# Side-chain replacements in a minibinder against Gsl3083

The target is the Gsl3083 protein from Gloeobacterales.

Target sequence: MNQREFQKRLKALSDAQEGKFGYPFVSLRAIGEAFGLNTEQLTRYIEVEREAGRVVMNPIDEKTEENLPATLPALHLNDPDGTVHAYVSLALKP

Starting binder sequence: SSRREREELRRILREAERQIERGAEKVVLRFDNGTVIEIEVREITDEDDVGFARAVAIILARRRGVRVTNETVDVINAILSRILEARRRQ

Predicted starting complex, target first:
């Protein structure tokens, strides 16, 4: 799957969801499962989308990560400042 | 600060429990600063949904100026767990 196809499928997935909490959050696990992507593949696609400014990602804090169920692991990404943060969601920019 | 925040959280928890008991389709968390977070009950079907909803509710609260403390996280988690519990009794 190329990056343009990823973008199209991600948009379709986001549009199919009713807006949770008044914001179009999409679960990273749901993306991986729907697209058949492992952690490494998913990370590469998402990093391209974030660098291009097409998605917004907000890290979760340590307490939130500690309380995640084992079946919903966070994805760890290297942020531009060189730190590693944990994520469970992204939102498409309008 | 701490006392006022605990009173806010107690009110939010009490109001959410009443909404859950009356079978509301949405459970609304209304913070004193005007921030409103709506939880769609039908979206909470298992523990994974609880974990995800908790994480994004905290993100939204912070983005909208809510001071998120450990007590804030605990109250949000309690509300989501109660939603899941209520659904499983049906």
């Amino acid at each position: 799957m190329n990056q343009r196809e990823f973008q199209k499928r991600l948009k379709a997935l986001s549009d199919a969801q009713e807006g949770k909490f008044g914001y179009p959050f999409v679960s990273l696990r749901a993306i991986g499962e729907a697209f058949g992507l492992n952690t490494e593949q998913l990370t590469r696609y998402i990093e391209v989308e974030r660098e291009a400014g097409r998605v917004v990602m907000n890290p979760i804090d340590e307490k939130t990560e500690e309380n995640l169920p084992a079946t919903l692991p966070a994805l760890h990404l290297n942020d531009p400042d060189g730190t590693v943060h944990a994520y469970v969601s992204l939102a498409l920019k309008p | 600060s701490s006392r006022r925040e605990r009173e806010e959280l107690r009110r939010i928890l009490r109001e959410a429990e009443r909404q859950i008991e009356r079978g509301a389709e949405k459970v609304v968390l209304r913070f004193d600063n005007g921030t409103v977070i709506e939880i769609e009950v039908r979206e909470i079907t298992d523990e994974d949904d609880v974990g995800f909803a908790r994480a994004v509710a905290i993100i939204l609260a912070r983005r909208r100026g809510v001071r998120v403390t450990n007590e804030t996280v605990d109250v949000i988690n309690a509300i989501l767990s109660r939603i899941l519990e209520a659904r499983r009794r049906q």

All structures and binding outcomes described here are computed, and none is measured.

1. With valine in place of Glu40, glutamate in place of Asp48 and alanine in place of Leu60, the binder's predicted engagement with the target intensifies. Val40 removes a negative charge near target Glu18, plausibly easing repulsion. Glu48 keeps the salt bridge to target Arg29 and reaches Leu72, though a hydrogen bond to Thr71 disappears. Ala60 retains target Tyr23 but gives up Phe21 and Phe25. Elsewhere, binder Phe52 gains target Leu72, and binder Arg62 loses its salt bridge to target Asp61. No replacement can be credited alone, and all three pass into the parent, the best design so far.

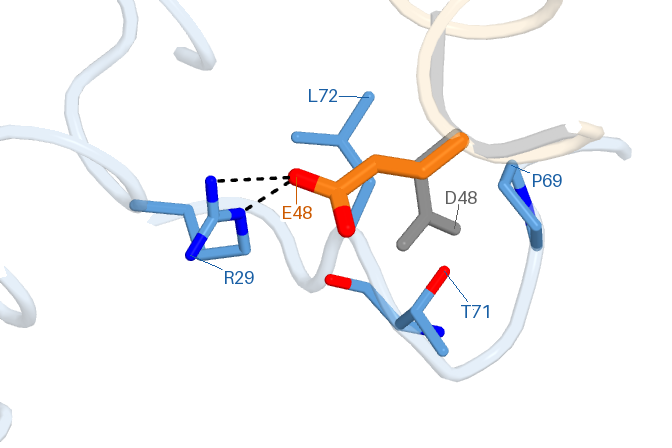
Glutamate in place of binder Asp48, with the old side chain gray, the new one orange, and target Arg29, Thr71 and Leu72 blue. Here and below, any dashes link polar atoms that lie close in one sampled model; the text counts only contacts that most of the models share.

2. Consider valine in place of Ile59, in the binder's second helix. Relative to the parent, predicted affinity is lowered. Valine still meets target Phe25 and Asn58, and binder Arg62 regains its salt bridge, so the cost may lie in looser packing by a side chain one carbon smaller. Ile59 stays.

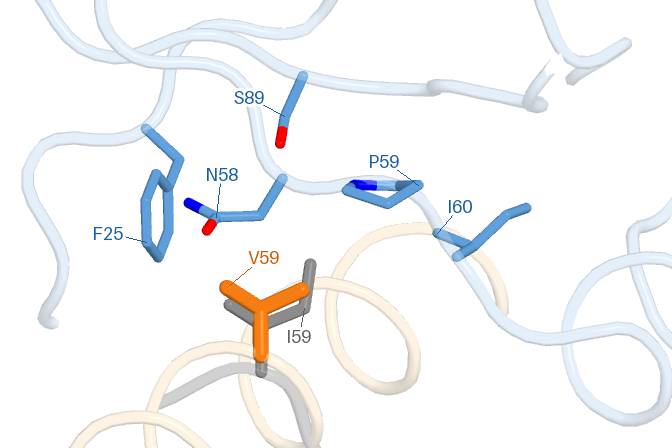
Valine in place of binder Ile59, with target Phe25, Asn58 and Ile60.

3. The modelled outcome of proline in place of Glu47, tyrosine in place of Phe52 and valine in place of Ala57 is a large loss of binding. No reliable complex emerges. In the parent, Phe52 nestles among target Phe25, Val26, Ser27, Leu72, Val88 and Ser89, where an added hydroxyl might not fit. The other replacements could also disturb the second helix, and none is kept.

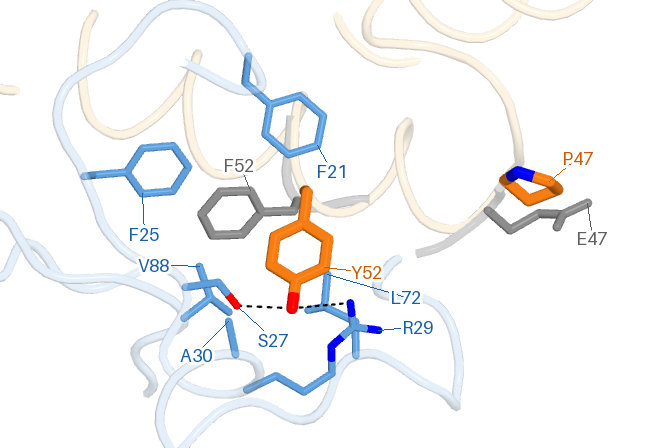
Tyrosine and proline in place of binder Phe52 and Glu47, with target Phe25, Ser27, Arg29 and Val88.

4. For glycine in place of Val56, the computed verdict is strongly detrimental. The parent's valine rests against target Phe25, whereas the mutant cannot be placed with confidence. Glycine removes a nonpolar side chain and tends to loosen helices, and either effect could explain the loss. Val56 is retained.

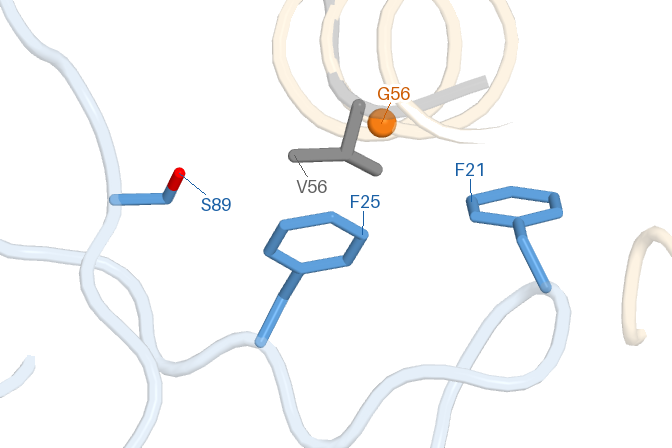
Glycine in place of binder Val56, overlaid on the parent's pose, with target Phe21, Phe25 and Ser89.

5. With tyrosine in place of Asp74, in the third helix, engagement is expected to fade. Aspartate grazes target Lys63, while tyrosine finds no lasting partner. Even a loose attraction between opposite charges may therefore be useful here. Binder Arg62 recovers its salt bridge, but the parent stands.

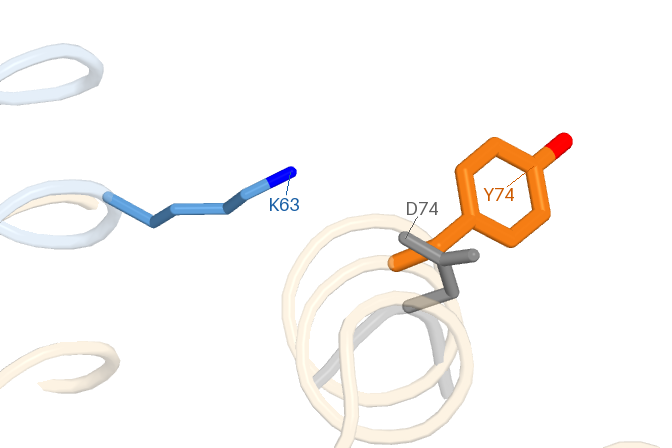
Tyrosine in place of binder Asp74, with target Lys63.

6. Consider glycine in place of Ile58, phenylalanine in place of Ala60 and glutamine in place of Asn70. Predicted affinity falls far below the parent's. Gly58 loses a faint contact with target Thr64, and Phe60 loses alanine's contact with target Tyr23, although Gln70 settles against target Lys63 and binder Arg62 regains its bridge. A helix weakened by glycine is one possible cause. All three are discarded.

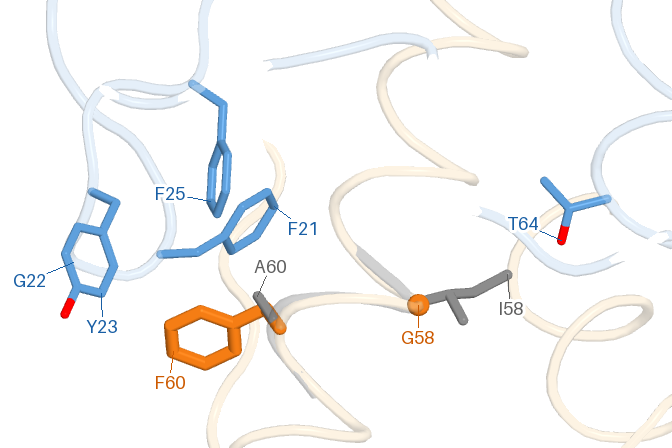
Phenylalanine and glycine in place of binder Ala60 and Ile58, with target Tyr23, Phe25 and Thr64.

7. The predicted outcome of aspartate in place of Glu47, phenylalanine in place of Ile59 and glycine in place of Ala60 is a severe loss of binding. The bound arrangement becomes uncertain. An aromatic ring may crowd the space Ile59 occupies against target Phe25 and Asn58, while glycine lacks the methyl group that alanine offers target Tyr23. These effects cannot be separated, and the parent is unchanged.

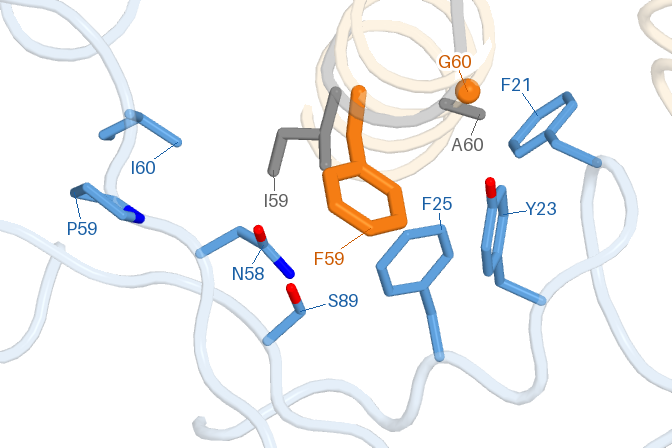
Phenylalanine and glycine in place of binder Ile59 and Ala60, overlaid on the parent's pose, with target Tyr23, Phe25 and Asn58.

8. Serine in place of Phe52 is judged highly detrimental to modelled binding and yields no dependable complex. This mutant isolates position 52. A small polar side chain presumably cannot cover the largely nonpolar surface that the ring occupies between target Phe25, Leu72 and Val88. Phenylalanine stays.

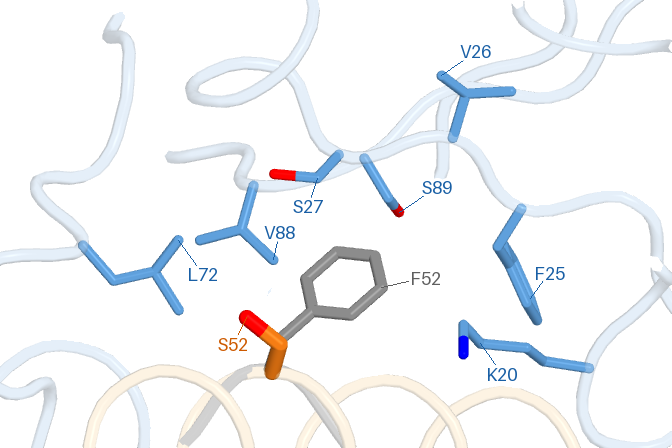
Serine in place of binder Phe52, overlaid on the parent's pose, with target Phe25, Leu72 and Val88.

9. With valine in place of Ala55, predicted engagement weakens. Alanine only brushes target Ile60, Thr64 and Val88, whereas valine presses against Ile60 and Val88. Binder Val40 also reaches target Phe21, and binder Arg62 re-forms its bridge. These added contacts do not explain the decline, though valine's branched side chain is less suited to a helix. Ala55 is kept.

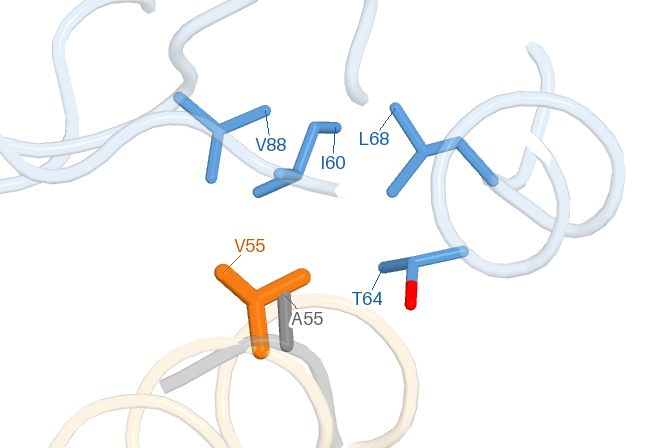
Valine in place of binder Ala55, with target Ile60, Thr64 and Val88.

10. Consider leucine in place of Arg62. Computed affinity is sharply lowered, and the binder's position is unresolved. The parent's arginine makes only marginal contact with target Asp61, too little to account for so large an effect. The pair does form a salt bridge in several related designs, suggesting that positive charge matters here. Arg62 remains.

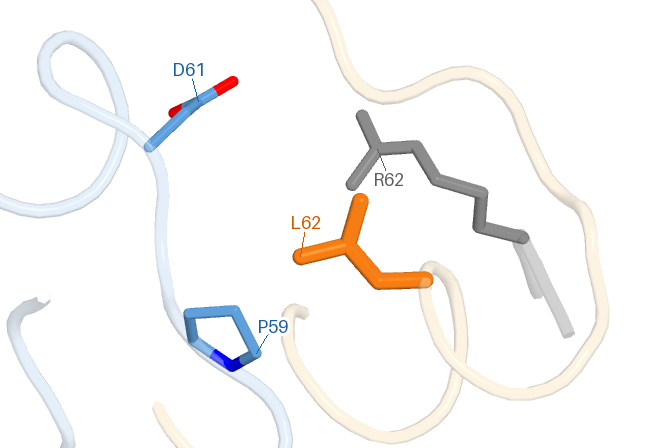
Leucine in place of binder Arg62, with target Pro59 and Asp61.

11. The outcome of aspartate in place of Glu38, methionine in place of Ala60 and valine in place of Arg64 is no real change in predicted binding. Asp38, on the second strand, forms a backbone hydrogen bond with target Tyr23, and Met60 spans target Tyr23 and Phe25. Val64 loses a light touch on that tyrosine. Binder Val40 meets target Phe21, and binder Arg62 regains its bridge. The new contacts bring no net advantage, so the parent stands.

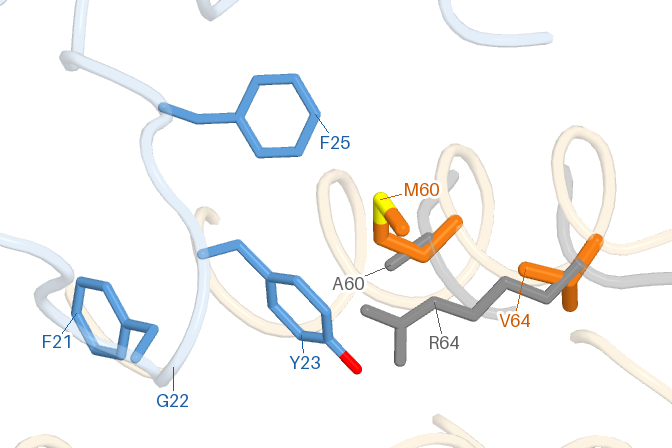
Methionine and valine in place of binder Ala60 and Arg64, with target Phe21, Tyr23 and Phe25.

12. For aspartate in place of Glu47, lysine in place of Glu48 and aspartate in place of Gly51, the predicted verdict is strongly detrimental. No trustworthy placement is found. Lysine reverses the charge that pairs with target Arg29, and Asp51 adds bulk and charge where glycine skims target Leu68, Pro69 and Leu72. Repulsion and crowding are both plausible, and nothing is carried forward.

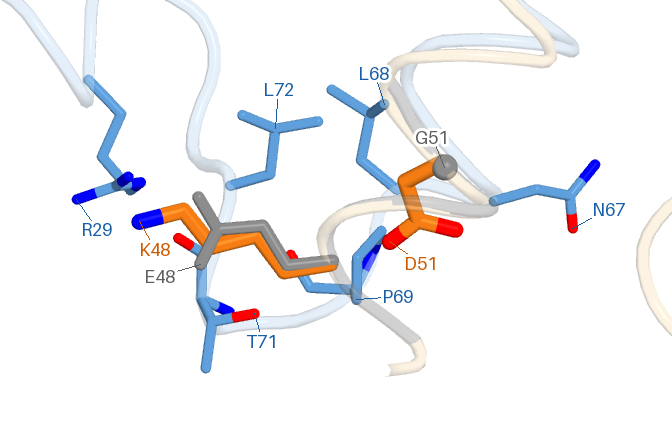
Lysine and aspartate in place of binder Glu48 and Gly51, overlaid on the parent's pose, with target Arg29, Pro69 and Leu72.

13. With histidine in place of Ala55, modelled engagement fades drastically, leaving no well-defined complex. Taken with the milder loss for valine, this suggests that the gap facing target Ile60, Thr64 and Val88 comfortably holds little more than a methyl group. Alanine again stays.

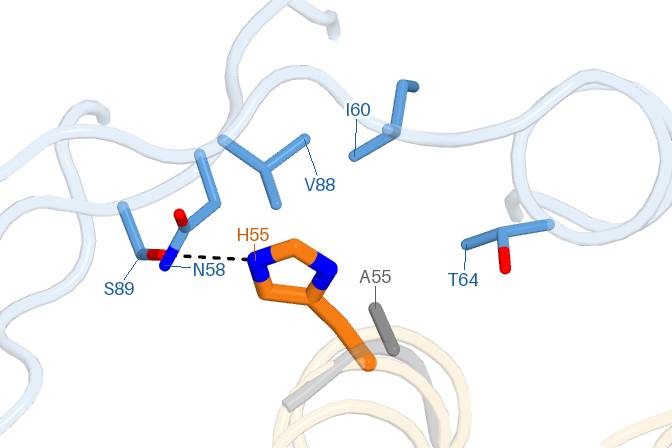
Histidine in place of binder Ala55, with target Ile60, Thr64 and Val88.

14. Consider histidine in place of Phe52. Relative to the parent, predicted affinity is greatly lowered, and the mode of binding is unclear. Histidine is aromatic but smaller and more polar, so the patch around target Phe25, Val26 and Val88 apparently needs more than a flat ring. Phe52 is retained.

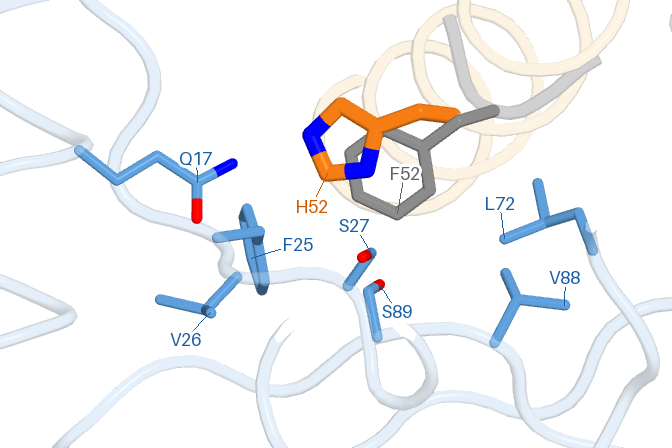
Histidine in place of binder Phe52, with target Phe25, Val26 and Val88.

15. The computed outcome of glutamine in place of Glu48, histidine in place of Phe52 and arginine in place of Ile59 is a large loss of binding, without a credible complex. His52 is already very damaging alone. Removing the charge opposite target Arg29 and placing one beside target Phe25 may add to the harm, but their shares are unknown. The parent is kept.

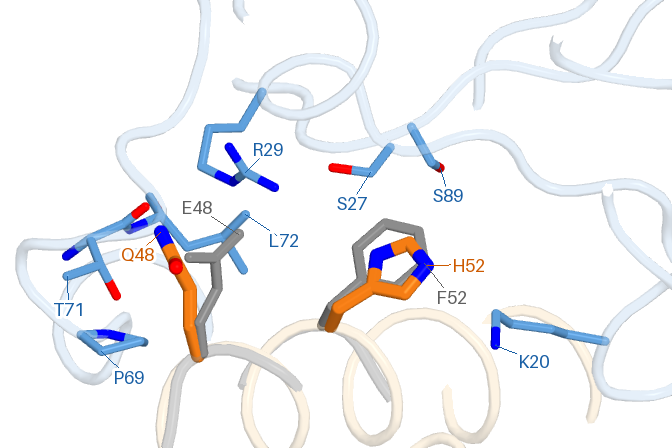
Histidine and glutamine in place of binder Phe52 and Glu48, overlaid on the parent's pose, with target Ser27, Arg29 and Leu72.

16. Aspartate in place of Glu47, with lysine in place of both Ala57 and Arg64, is judged highly detrimental to predicted binding. The mutant has no settled placement, and the parent's contacts offer little explanation: Glu47 and Arg64 merely graze target Pro69 and Tyr23, respectively, and Ala57 has no consistent target partner. Lys57 might disrupt the binder's own packing. None is adopted.

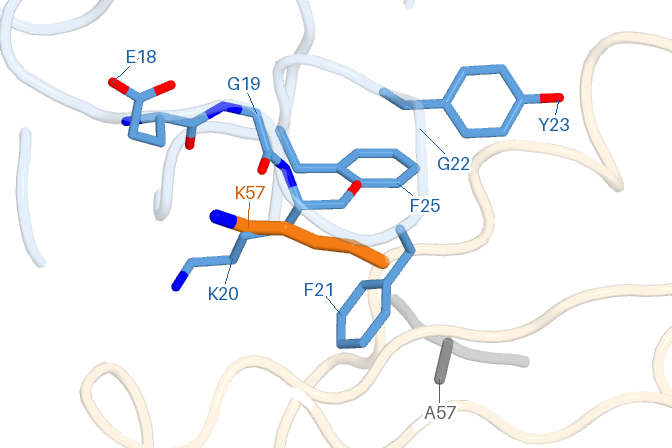
Lysine in place of binder Ala57, overlaid on the parent's pose, with target Lys20, Phe21 and Tyr23.

17. With valine in place of Ile58, engagement is predicted to intensify. Isoleucine lightly touches target Thr64, and valine lightly touches both Thr64 and Asp61. So small a difference does not explain the gain, although a shorter nonpolar side chain may sit more easily here. This mutant becomes the parent.

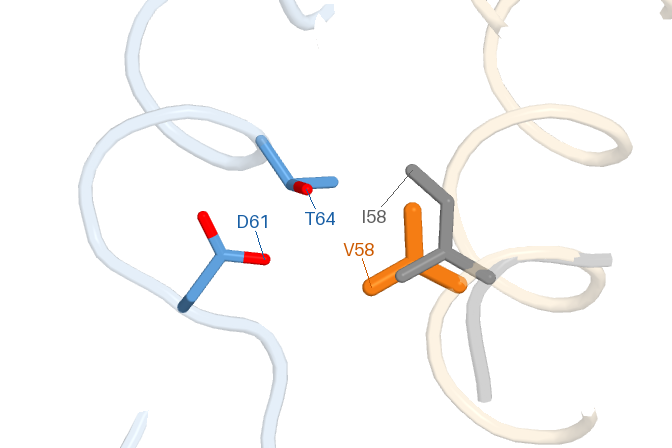
Valine in place of binder Ile58, with target Asp61 and Thr64.

18. Consider phenylalanine in place of Arg54. Relative to the new parent, predicted affinity is raised. Arginine lies against target Asn67 and hydrogen-bonds to its backbone. Phenylalanine gives up that bond but covers both Thr64 and Asn67, while binder Ile59 gains contact with target Ile60. Broader packing seems to outweigh the lost bond, and the replacement is kept.

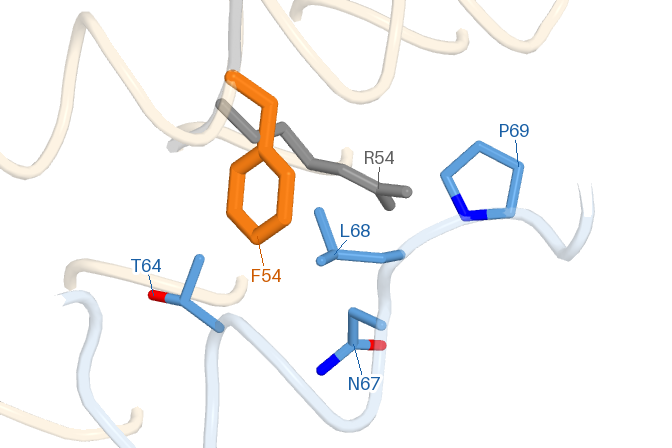
Phenylalanine in place of binder Arg54, with target Thr64 and Asn67.

The best design is mutant 18, which carries Val40, Glu48, Phe54, Val58 and Ala60 and is predicted to bind far better than the starting design.

Final binder sequence: SSRREREELRRILREAERQIERGAEKVVLRFDNGTVIEIVVREITDEEDVGFAFAVAVIAARRRGVRVTNETVDVINAILSRILEARRRQ

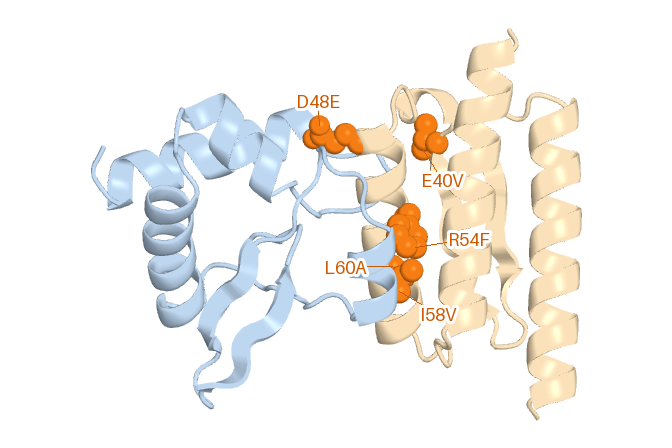
The final complex, with the target pale blue, the binder pale orange, and side chains that differ from the start as orange spheres.

Against this target, the predictions favor a binder helix with a closely fitted nonpolar face. Binder Phe52 lies among target Phe25, Val26, Ser27, Val88 and Ser89, binder Val56 meets target Phe25, and binder Ile59 meets target Asn58 and Ile60. Beside the target helix bearing Thr64 and Asn67, phenylalanine is preferred at binder position 54 and valine at 58.

Around this face, the predictions favor complementary charges, with binder Glu48, Arg62 and Asp74 opposite target Arg29, Asp61 and Lys63, respectively. In the final model, binder Arg63 and Asn77 add hydrogen bonds to target Asn58 and Asn67.

The predictions disfavor smaller or more polar side chains at binder position 52, trimming 56 or 59, enlarging Ala55, and removing the charge at 62 or 74. Lysine at 48 and aspartate at 51 are also suspect, though tested only in combination. Extra contacts alone are a poor guide, since several mutants gain them without any improvement in predicted binding.